Designing a minibinder for a CdiI immunity protein

Target, a CdiI immunity protein domain-containing protein from Pseudomonadota (possibly one domain of it): MMTSDITYCIFEYMYRDGSNYKAWDSLLLSGEPTQEDITALKECLESGEYFVAEQVGIPPVYKELWDLSGGPTDDDHALHEFVALRAATEEERRSMPLFGELSYLLKTFQAVNKWDYSLSPNFETCFWR

Starting binder, 89 residues: GRIDLSEDDDPVNTEGDSPDVARARRLVERAEAASPDERDRLAEELRALPREALAQPDILRRIRRLARKSPELAEFFPYTRAGRLAAAR

Predicted structure:
């Protein structure tokens, strides 16, 4: 039984390829999402939007698009996009597995000095021409 | 997760762009407005940019669309997801 003292949030993110085909996912986190957290997170992001999921331990979602095309394509690249950090709904809290703590996720993003595209298998297969 | 196969664009945030990314955006904007001959010439300038600048998702999408009308840019994209999905029909 969850107590009223525990707050949960949703980290929403997505991947879009060069054809603008998109896949989304969400992570359930413990912690209160604040505007300050959103601002601090966006300051860590490439162009205020992008991150290398592999570099911050976030499960990449591009495999869903690979499955449709029989693998990676020339539309693929290294970057996922931040979508939202928001309070979890009651249904989400009940139905989703806990991924981790918001504070830890934020610290992981804040520890990134430079986004390293080579950590994504997609970067090795795109734009080599 | 959720999947969307539409090619509709969304607005992008350009705040904080590196100089190479900002240059890539300007070249793409010019190429989108250019005649076919002018577009092929601009493709040479785009090809000279670092891979990281061209791999920004919104820039990649715009170059991908230009490649439909520019042989010089089409060499980036011999095997696209859209092409594979169309071929599978």
């Amino acid at each position: 039984m969850m107590t009223s003292d525990i707050t949960y949030c949703i980290f929403e993110y997505m991947y879009r390829d060069g054809s603008n085909y998109k896949a989304w996912d969400s992570l359930l986190l413990s912690g209160e999402p604040t505007q300050e957290d959103i601002t601090a997170l966006k300051e860590c992001l490439e162009s205020g939007e992008y991150f290398v999921a592999e570099q911050v331990g976030i499960p990449p979602v591009y495999k869903e698009l690979w499955d449709l095309s029989g693998g990676p394509t020339d539309d693929d690249h290294a970057l996922h996009e931040f979508v939202a950090l928001r309070a979890a709904t009651e249904e989400e809290r009940r139905s989703m597995p806990l991924f981790g703590e918001l504070s830890y996720l934020l610290k992981t993003f804040q520890a990134v000095n430079k986004w390293d595209y080579s950590l994504s298998p997609n970067f090795e297969t795109c734009f080599w021409r | 997760g959720r999947i969307d196969l539409s090619e509709d664009d969304d607005p992008v945030n350009t705040e904080g762009d590196s100089p190479d990314v900002a240059r890539a955006r300007r070249l793409v904007e010019r190429a989108e407005a250019a005649s076919p001959d002018e577009r092929d010439r601009l493709a040479e300038e785009l090809r000279a940019l670092p891979r990281e600048a061209l791999a920004q998702p919104d820039i990649l999408r715009r170059i991908r669309r230009l490649a439909r009308k520019s042989p010089e840019l089409a060499e980036f994209f011999p095997y696209t997801r859209a092409g594979r999905l169309a071929a599978a029909r």

The site includes the target's acidic loop at D74, D75 and D76, a nonpolar patch around Y21 and L68, and aromatic residues such as Y50, Y117 and F123. All structures and binding outcomes here are computed predictions, not laboratory measurements. Each variant is made from the running best, initially the starting binder, and compared with it.

1. Problem: Binder loop residue Y79 hydrogen-bonds through its backbone to target D74. Comment on whether Y79D favours or disfavours binding. Solution: It is predicted to favour binding and is carried forward. The backbone bonds persist, while binder S6 gains a hydrogen bond to target K22, binder R51 a salt bridge to target E124, and binder L60 a contact with target D75. The benefit may be indirect, since the local contacts do not explain it.

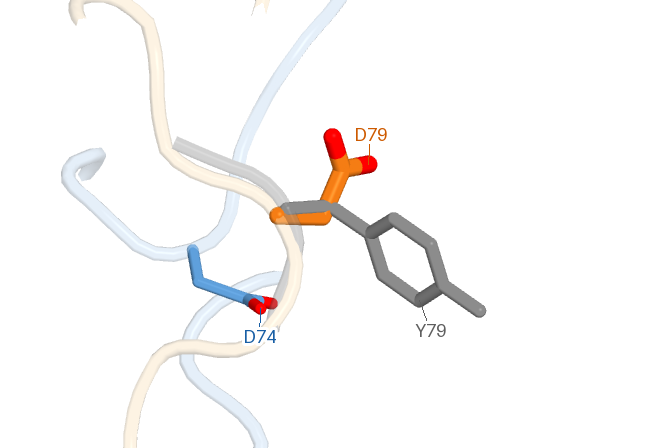
Y79D beside target D74, with the old side chain gray, the new one orange and the target residue blue. The close-ups each come from a single predicted structure, whose polar contacts are dashed; the text goes by what most predictions agree on, which may be fewer bonds.

2. Problem: In the binder's fourth helix, L60 touches target G18, D75 and H77, while R61 lies against target R16, G18 and N20. Will L60F with R61E let the binder engage more strongly? Solution: No, far less strongly in the prediction, and both are dropped. The binder cannot be placed reliably. Glutamate might seem a better neighbour for target R16, but either the charge reversal or the bulkier ring could be responsible.

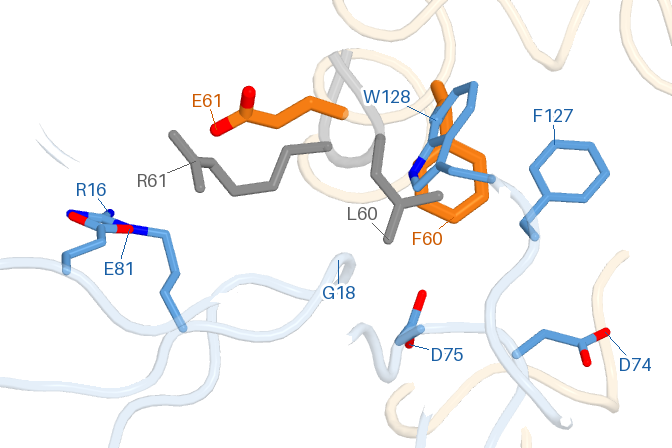
L60F and R61E with target R16, G18, D75, E81 and F127.

3. Problem: R81, in the binder's sixth helix, forms salt bridges with target D17 and D76, hydrogen-bonds to L65 and S69, and touches Y21 and T73. Does R81T leave binding better or worse than the running best? Solution: Worse, as modelled, so arginine stays. Threonine hydrogen-bonds to target D17 and T73 and still meets Y21, but the salt bridges vanish. This acidic pocket probably prefers a long, positive side chain.

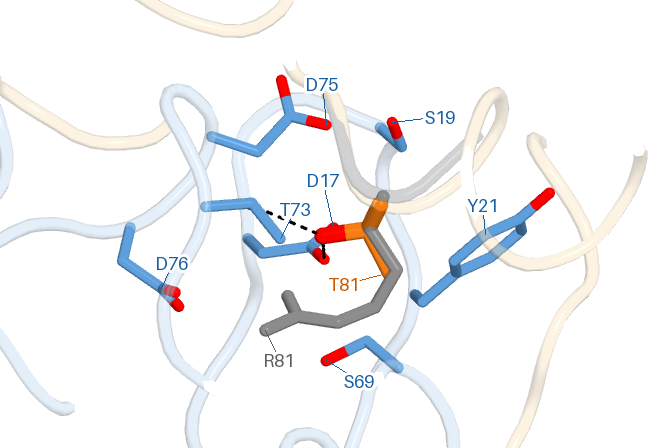
R81T among target D17, Y21, S69, T73 and D76.

4. Problem: Binder loop residue Q56 hydrogen-bonds to target E46 and Y117. Binder R84, in the sixth helix, bonds to the backbone of target S69, G71 and P72. Comment on whether Q56S with R84A favours or disfavours binding. Solution: The pair strongly disfavours predicted binding and is discarded. Serine finds no lasting contact, and alanine merely rests against target S69. Shorter side chains plausibly cannot reach the hydrogen-bonding partners, though each replacement's share is unknown.

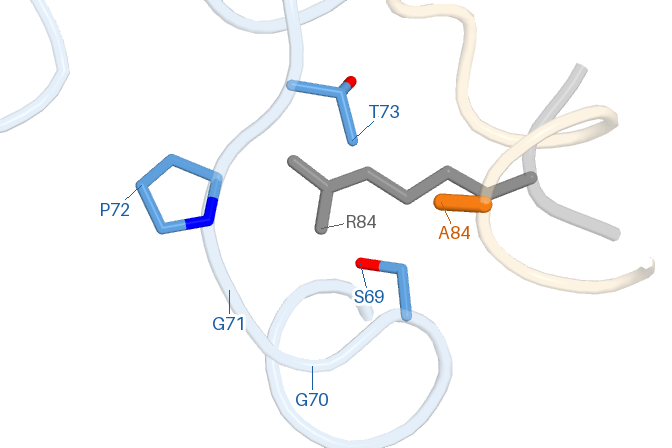
R84A beside the target stretch from S69 to T73.

5. Problem: Binder loop residue T80 sits against target D75. Will T80L let the binder engage more strongly? Solution: No, predicted binding is much weaker, and threonine is retained. No dependable bound arrangement emerges. A larger, wholly nonpolar side chain may fit poorly against the target's acidic loop.

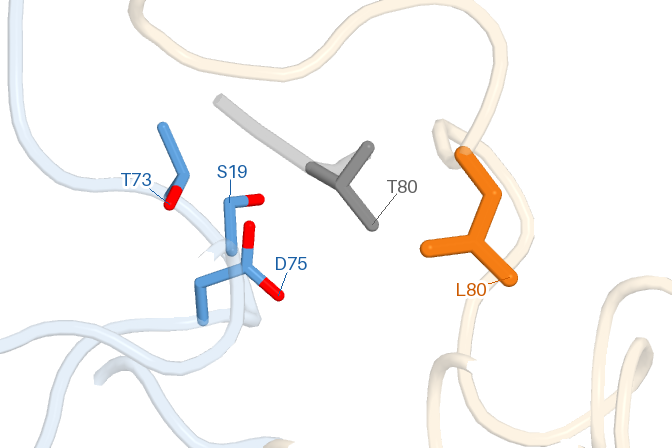
T80L near target S19, T73 and D75, with the variant overlaid on the earlier design's pose.

6. Problem: A55, in the binder's third helix, only grazes target H77 and L79. Does A55I leave binding better or worse? Solution: Neither; predicted binding looks about equal, and alanine stays. Isoleucine reaches target F123, but binder R51 loses its salt bridge to target E124 and its contact with W128. The gains and losses may cancel.

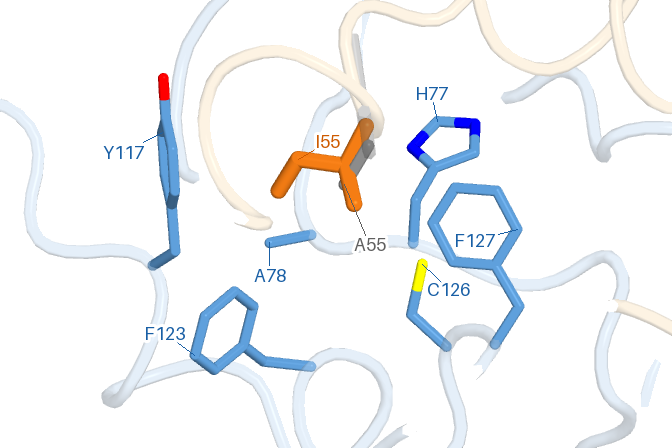
A55I with target H77, Y117, F123 and F127.

7. Problem: F76, in the binder's fifth helix, lightly brushes target D74, F127 and W128. Comment on whether F76Y favours or disfavours binding. Solution: It does neither in the prediction and is not adopted. Tyrosine makes only glancing contact with target D74 and F127. Its added hydroxyl apparently finds no useful partner.

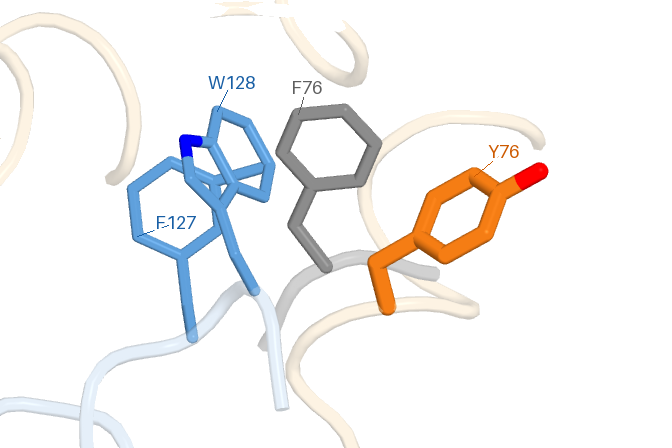
F76Y near target F127 and W128.

8. Problem: L85, in the binder's sixth helix, rests against target Y21 and L68. Will L85I let the binder engage more strongly? Solution: Yes, more strongly as modelled, and this variant becomes the running best. Isoleucine keeps the same partners. Elsewhere, binder N13 gains a backbone hydrogen bond with target S47, and binder G1 takes over from R2 in pairing with target W24. Branching nearer the backbone may suit this nonpolar patch, although the distant shifts could also contribute.

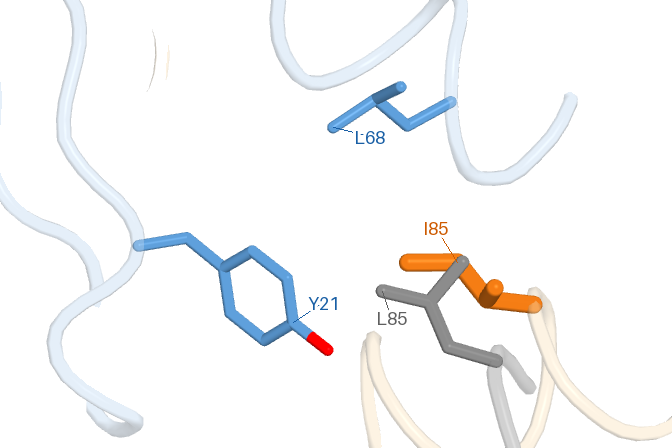
L85I against target Y21 and L68.

9. Problem: A48, in the binder's second helix, has no persistent contact with the target. Does A48E leave binding better or worse? Solution: Neither; computed binding is about equal, and the running best stands. Glutamate also finds no steady partner, probably lying too far from the target for its charge to matter.

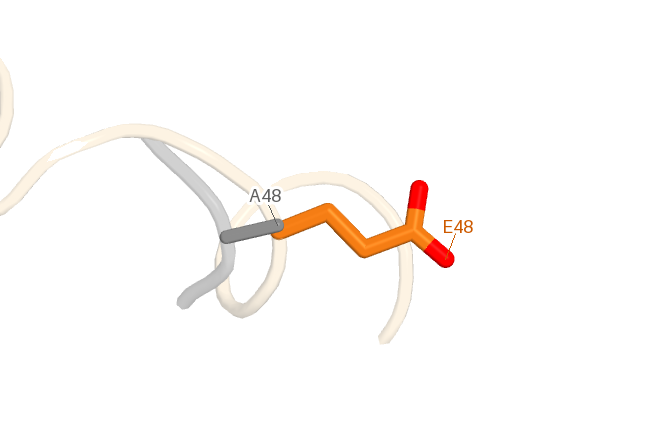
A48E, with no target residue close enough to draw.

10. Problem: In the running best, A55 of the binder's third helix now touches target Y117. Comment on whether A55V favours or disfavours binding. Solution: It is predicted to disfavour binding and is dropped. Valine keeps target Y117 and adds F123, while binder G1 loses hydrogen bonds to target W24 and E64, and binder S6 its bond to target N20. Simple crowding is an unconvincing reason, because the larger isoleucine is tolerated in variant 6. The local contacts leave this result unexplained.

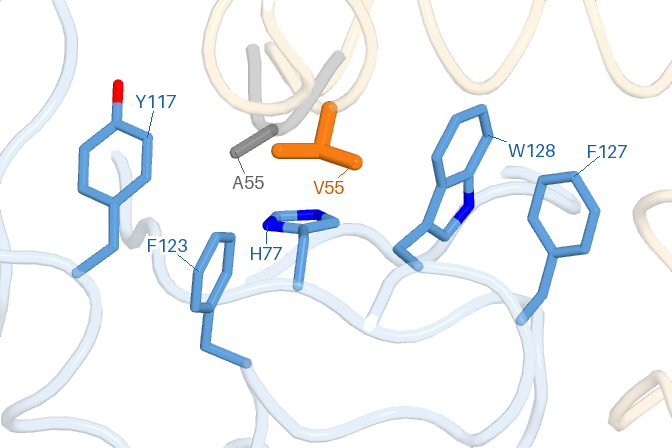
A55V with target H77, Y117, F123 and W128.

11. Problem: G1, in the binder's first strand, hydrogen-bonds through its backbone to target W24 and E64. Will G1R let the binder engage more strongly? Solution: No, about as strongly in the prediction, so glycine remains. Arginine forms salt bridges with target D25 and E64, but the backbone bonds disappear and binder R2 leaves target W24. This looks like an even trade.

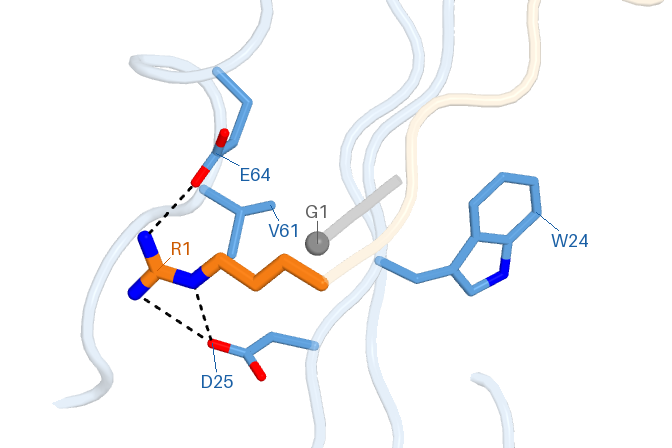
G1R near target W24, D25, V61 and E64.

12. Problem: Binder loop residue Q56 now hydrogen-bonds to target E46, S47 and Y117. Does Q56H leave binding better or worse? Solution: Neither; modelled binding is about equal, and glutamine stays. Histidine keeps only the bond to target S47 but leans against Y50. Contact between the rings may compensate for the lost hydrogen bonds.

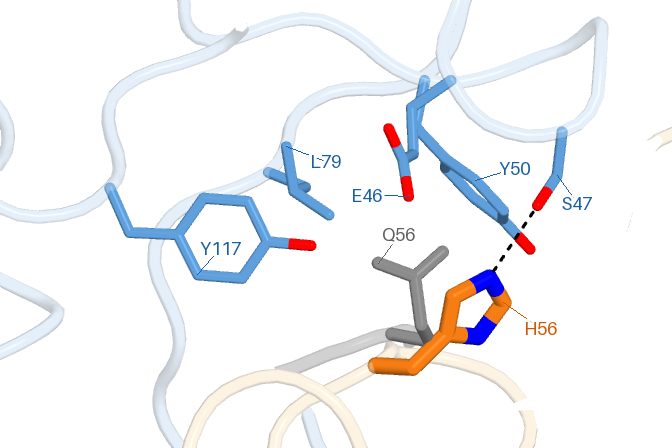
Q56H among target E46, S47, Y50 and Y117.

13. Problem: Binder R81, in the sixth helix, still pairs with target D17 and D76 while lying against Y21, L65, S69 and T73. Comment on whether R81Y favours or disfavours binding. Solution: It heavily disfavours predicted binding and is rejected. The model offers no trustworthy placement for the binder. Together with R81T, this suggests that neither a small polar group nor a large neutral ring can substitute for arginine's charge and flexible reach.

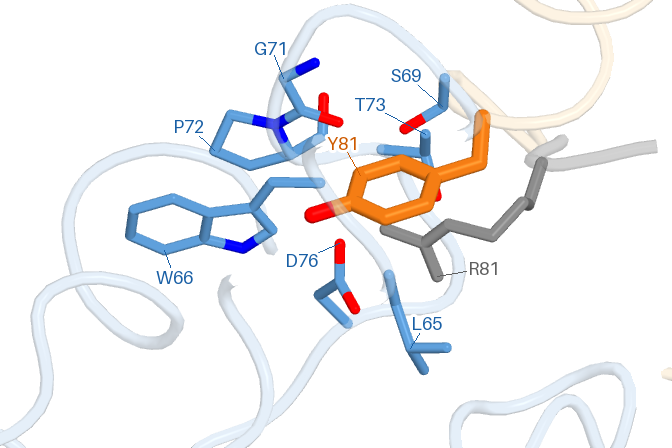
R81Y near target L65, S69, T73 and D76, with the variant overlaid on the earlier design's pose.

14. Problem: Binder I3, in the first strand, touches target L68, and binder loop residue Q56 bonds to target E46, S47 and Y117. Will I3V with Q56H let the binder engage more strongly? Solution: No, it is expected to engage about as strongly, and neither replacement is kept. Valine touches target E64 instead, while histidine again meets target S47 and Y50. Since Q56H alone is also neutral, shortening binder I3 seems to cost little.

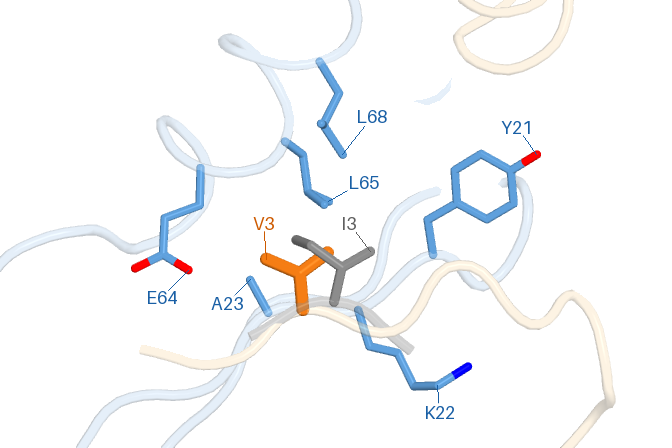
I3V with target Y21, K22, E64 and L68.

15. Problem: Binder loop residue L5 lies against target Y21. Does L5Y leave binding better or worse? Solution: Neither; predicted binding looks about equal, and leucine is retained. Tyrosine also meets target Y21, while binder D4 loses its salt bridge to target K22 and binder G1 its pairing with target W24. Either side chain appears able to cover the target's ring.

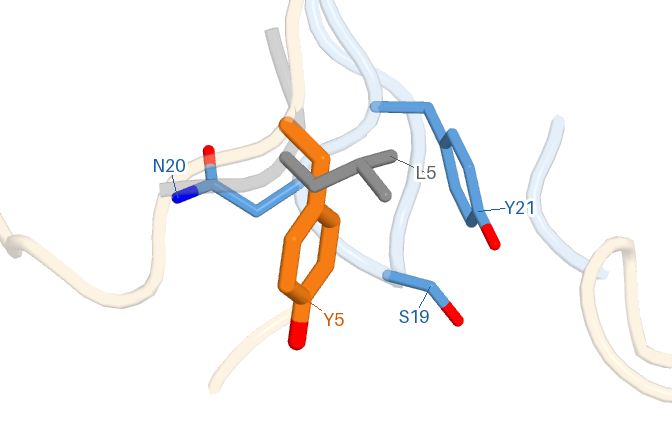
L5Y beside target S19, N20 and Y21.

16. Problem: Binder A55, in the third helix, touches target Y117. Binder loop residue D79 makes backbone hydrogen bonds to target D74, despite their like charges. Comment on whether A55L with D79F favours or disfavours binding. Solution: The pair greatly disfavours computed binding and is discarded. No reliable complex is predicted. Added bulk at either position could disturb the fit, but their effects cannot be separated. Removing the like-charge pairing is not enough to rescue this variant.

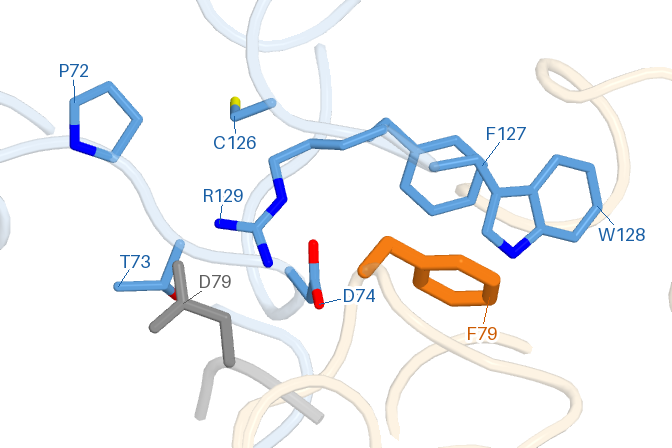
D79F near target T73, D74, F127 and W128, with the variant overlaid on the earlier design's pose.

17. Problem: In the binder's loops, N13 pairs backbone to backbone with target S47, and F77 rests against target D74 and W128. Will N13D with F77M let the binder engage more strongly? Solution: Yes, more strongly in the prediction, and both enter the running best. Aspartate keeps the backbone bond and also nestles against target S47, while methionine retains target D74 and W128. The added contact or methionine's flexibility may help, but neither replacement is tested alone.

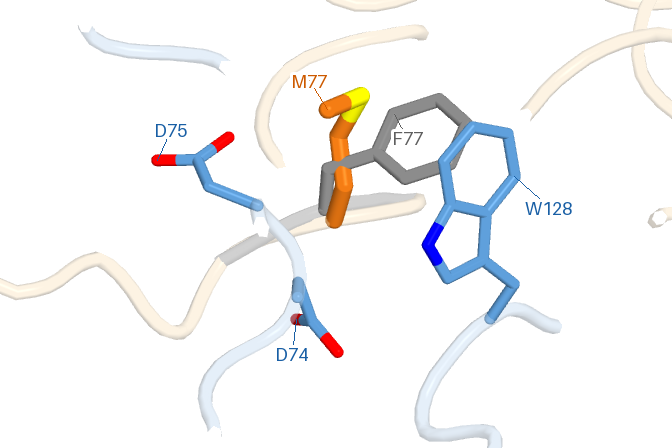
F77M with target D74, D75 and W128.

18. Problem: E52, in the binder's third helix, lies against target Y117 and F123. Does E52F leave binding better or worse? Solution: Far worse, as modelled, so glutamate stays. Phenylalanine keeps target Y117 but loses F123. Binder R61 also loses a salt bridge with target E81, and binder V12 its contact with target Y50. The rigid ring may shift the binder, so aromatic neighbours need not call for an aromatic replacement.

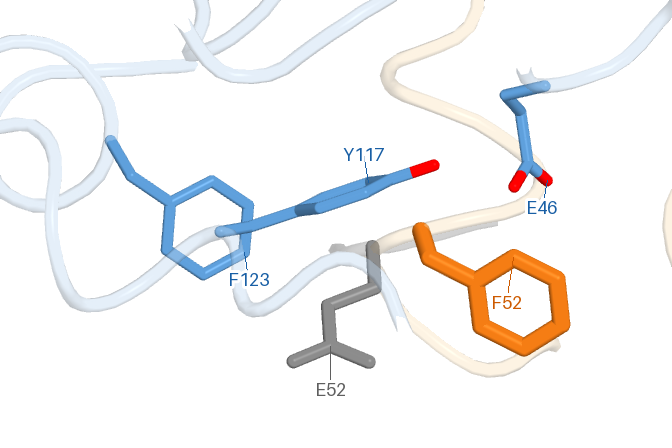
E52F near target E46, Y117 and F123.

The overall best is variant 17, which carries N13D, F77M, Y79D and L85I. It is predicted to bind far better than the starting binder, and its interface is modelled with confidence.

Final binder: GRIDLSEDDDPVDTEGDSPDVARARRLVERAEAASPDERDRLAEELRALPREALAQPDILRRIRRLARKSPELAEFMPDTRAGRIAAAR

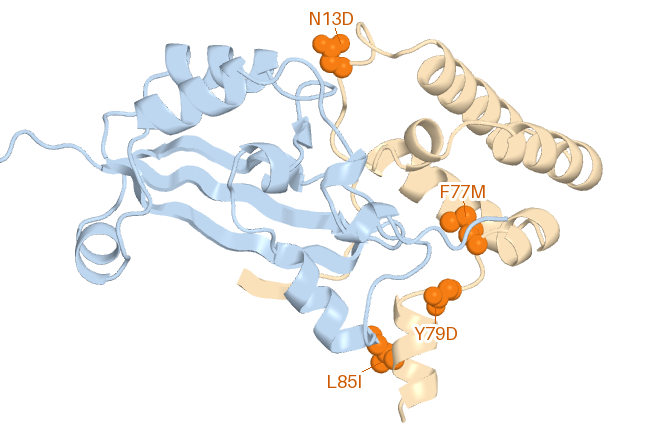
The whole final complex, with the target pale blue, the binder pale orange and the side chains that differ from the start as orange spheres.

The predictions favour a binder that holds the target's acidic loop and the pocket beside it. The clearest preference is arginine at binder position 81, reaching target D17 and D76. Nearby, they favour threonine over leucine at binder position 80, and aspartate over tyrosine at 79, whose backbone bonds to target D74. Isoleucine at binder position 85 is preferred to leucine against target Y21 and L68, and glutamate at binder position 52 to phenylalanine against target Y117 and F123.

Other preferences rest on paired replacements. The predictions favour binder D13 and M77 together, against target S47 and W128 respectively. They also favour keeping binder L60 and R61 near target G18, binder R84 within reach of the target backbone around S69, and a sizeable polar residue, glutamine or histidine, at binder position 56.

The tested replacements at binder positions 1, 3, 5, 48 and 76 make little predicted difference, and enlarging binder A55 brings no gain. The changes to avoid, by these predictions, are removing the charge at binder position 81, shortening 56 and 84 together, combining L60F with R61E or A55L with D79F, and placing large nonpolar side chains at 52 or 80.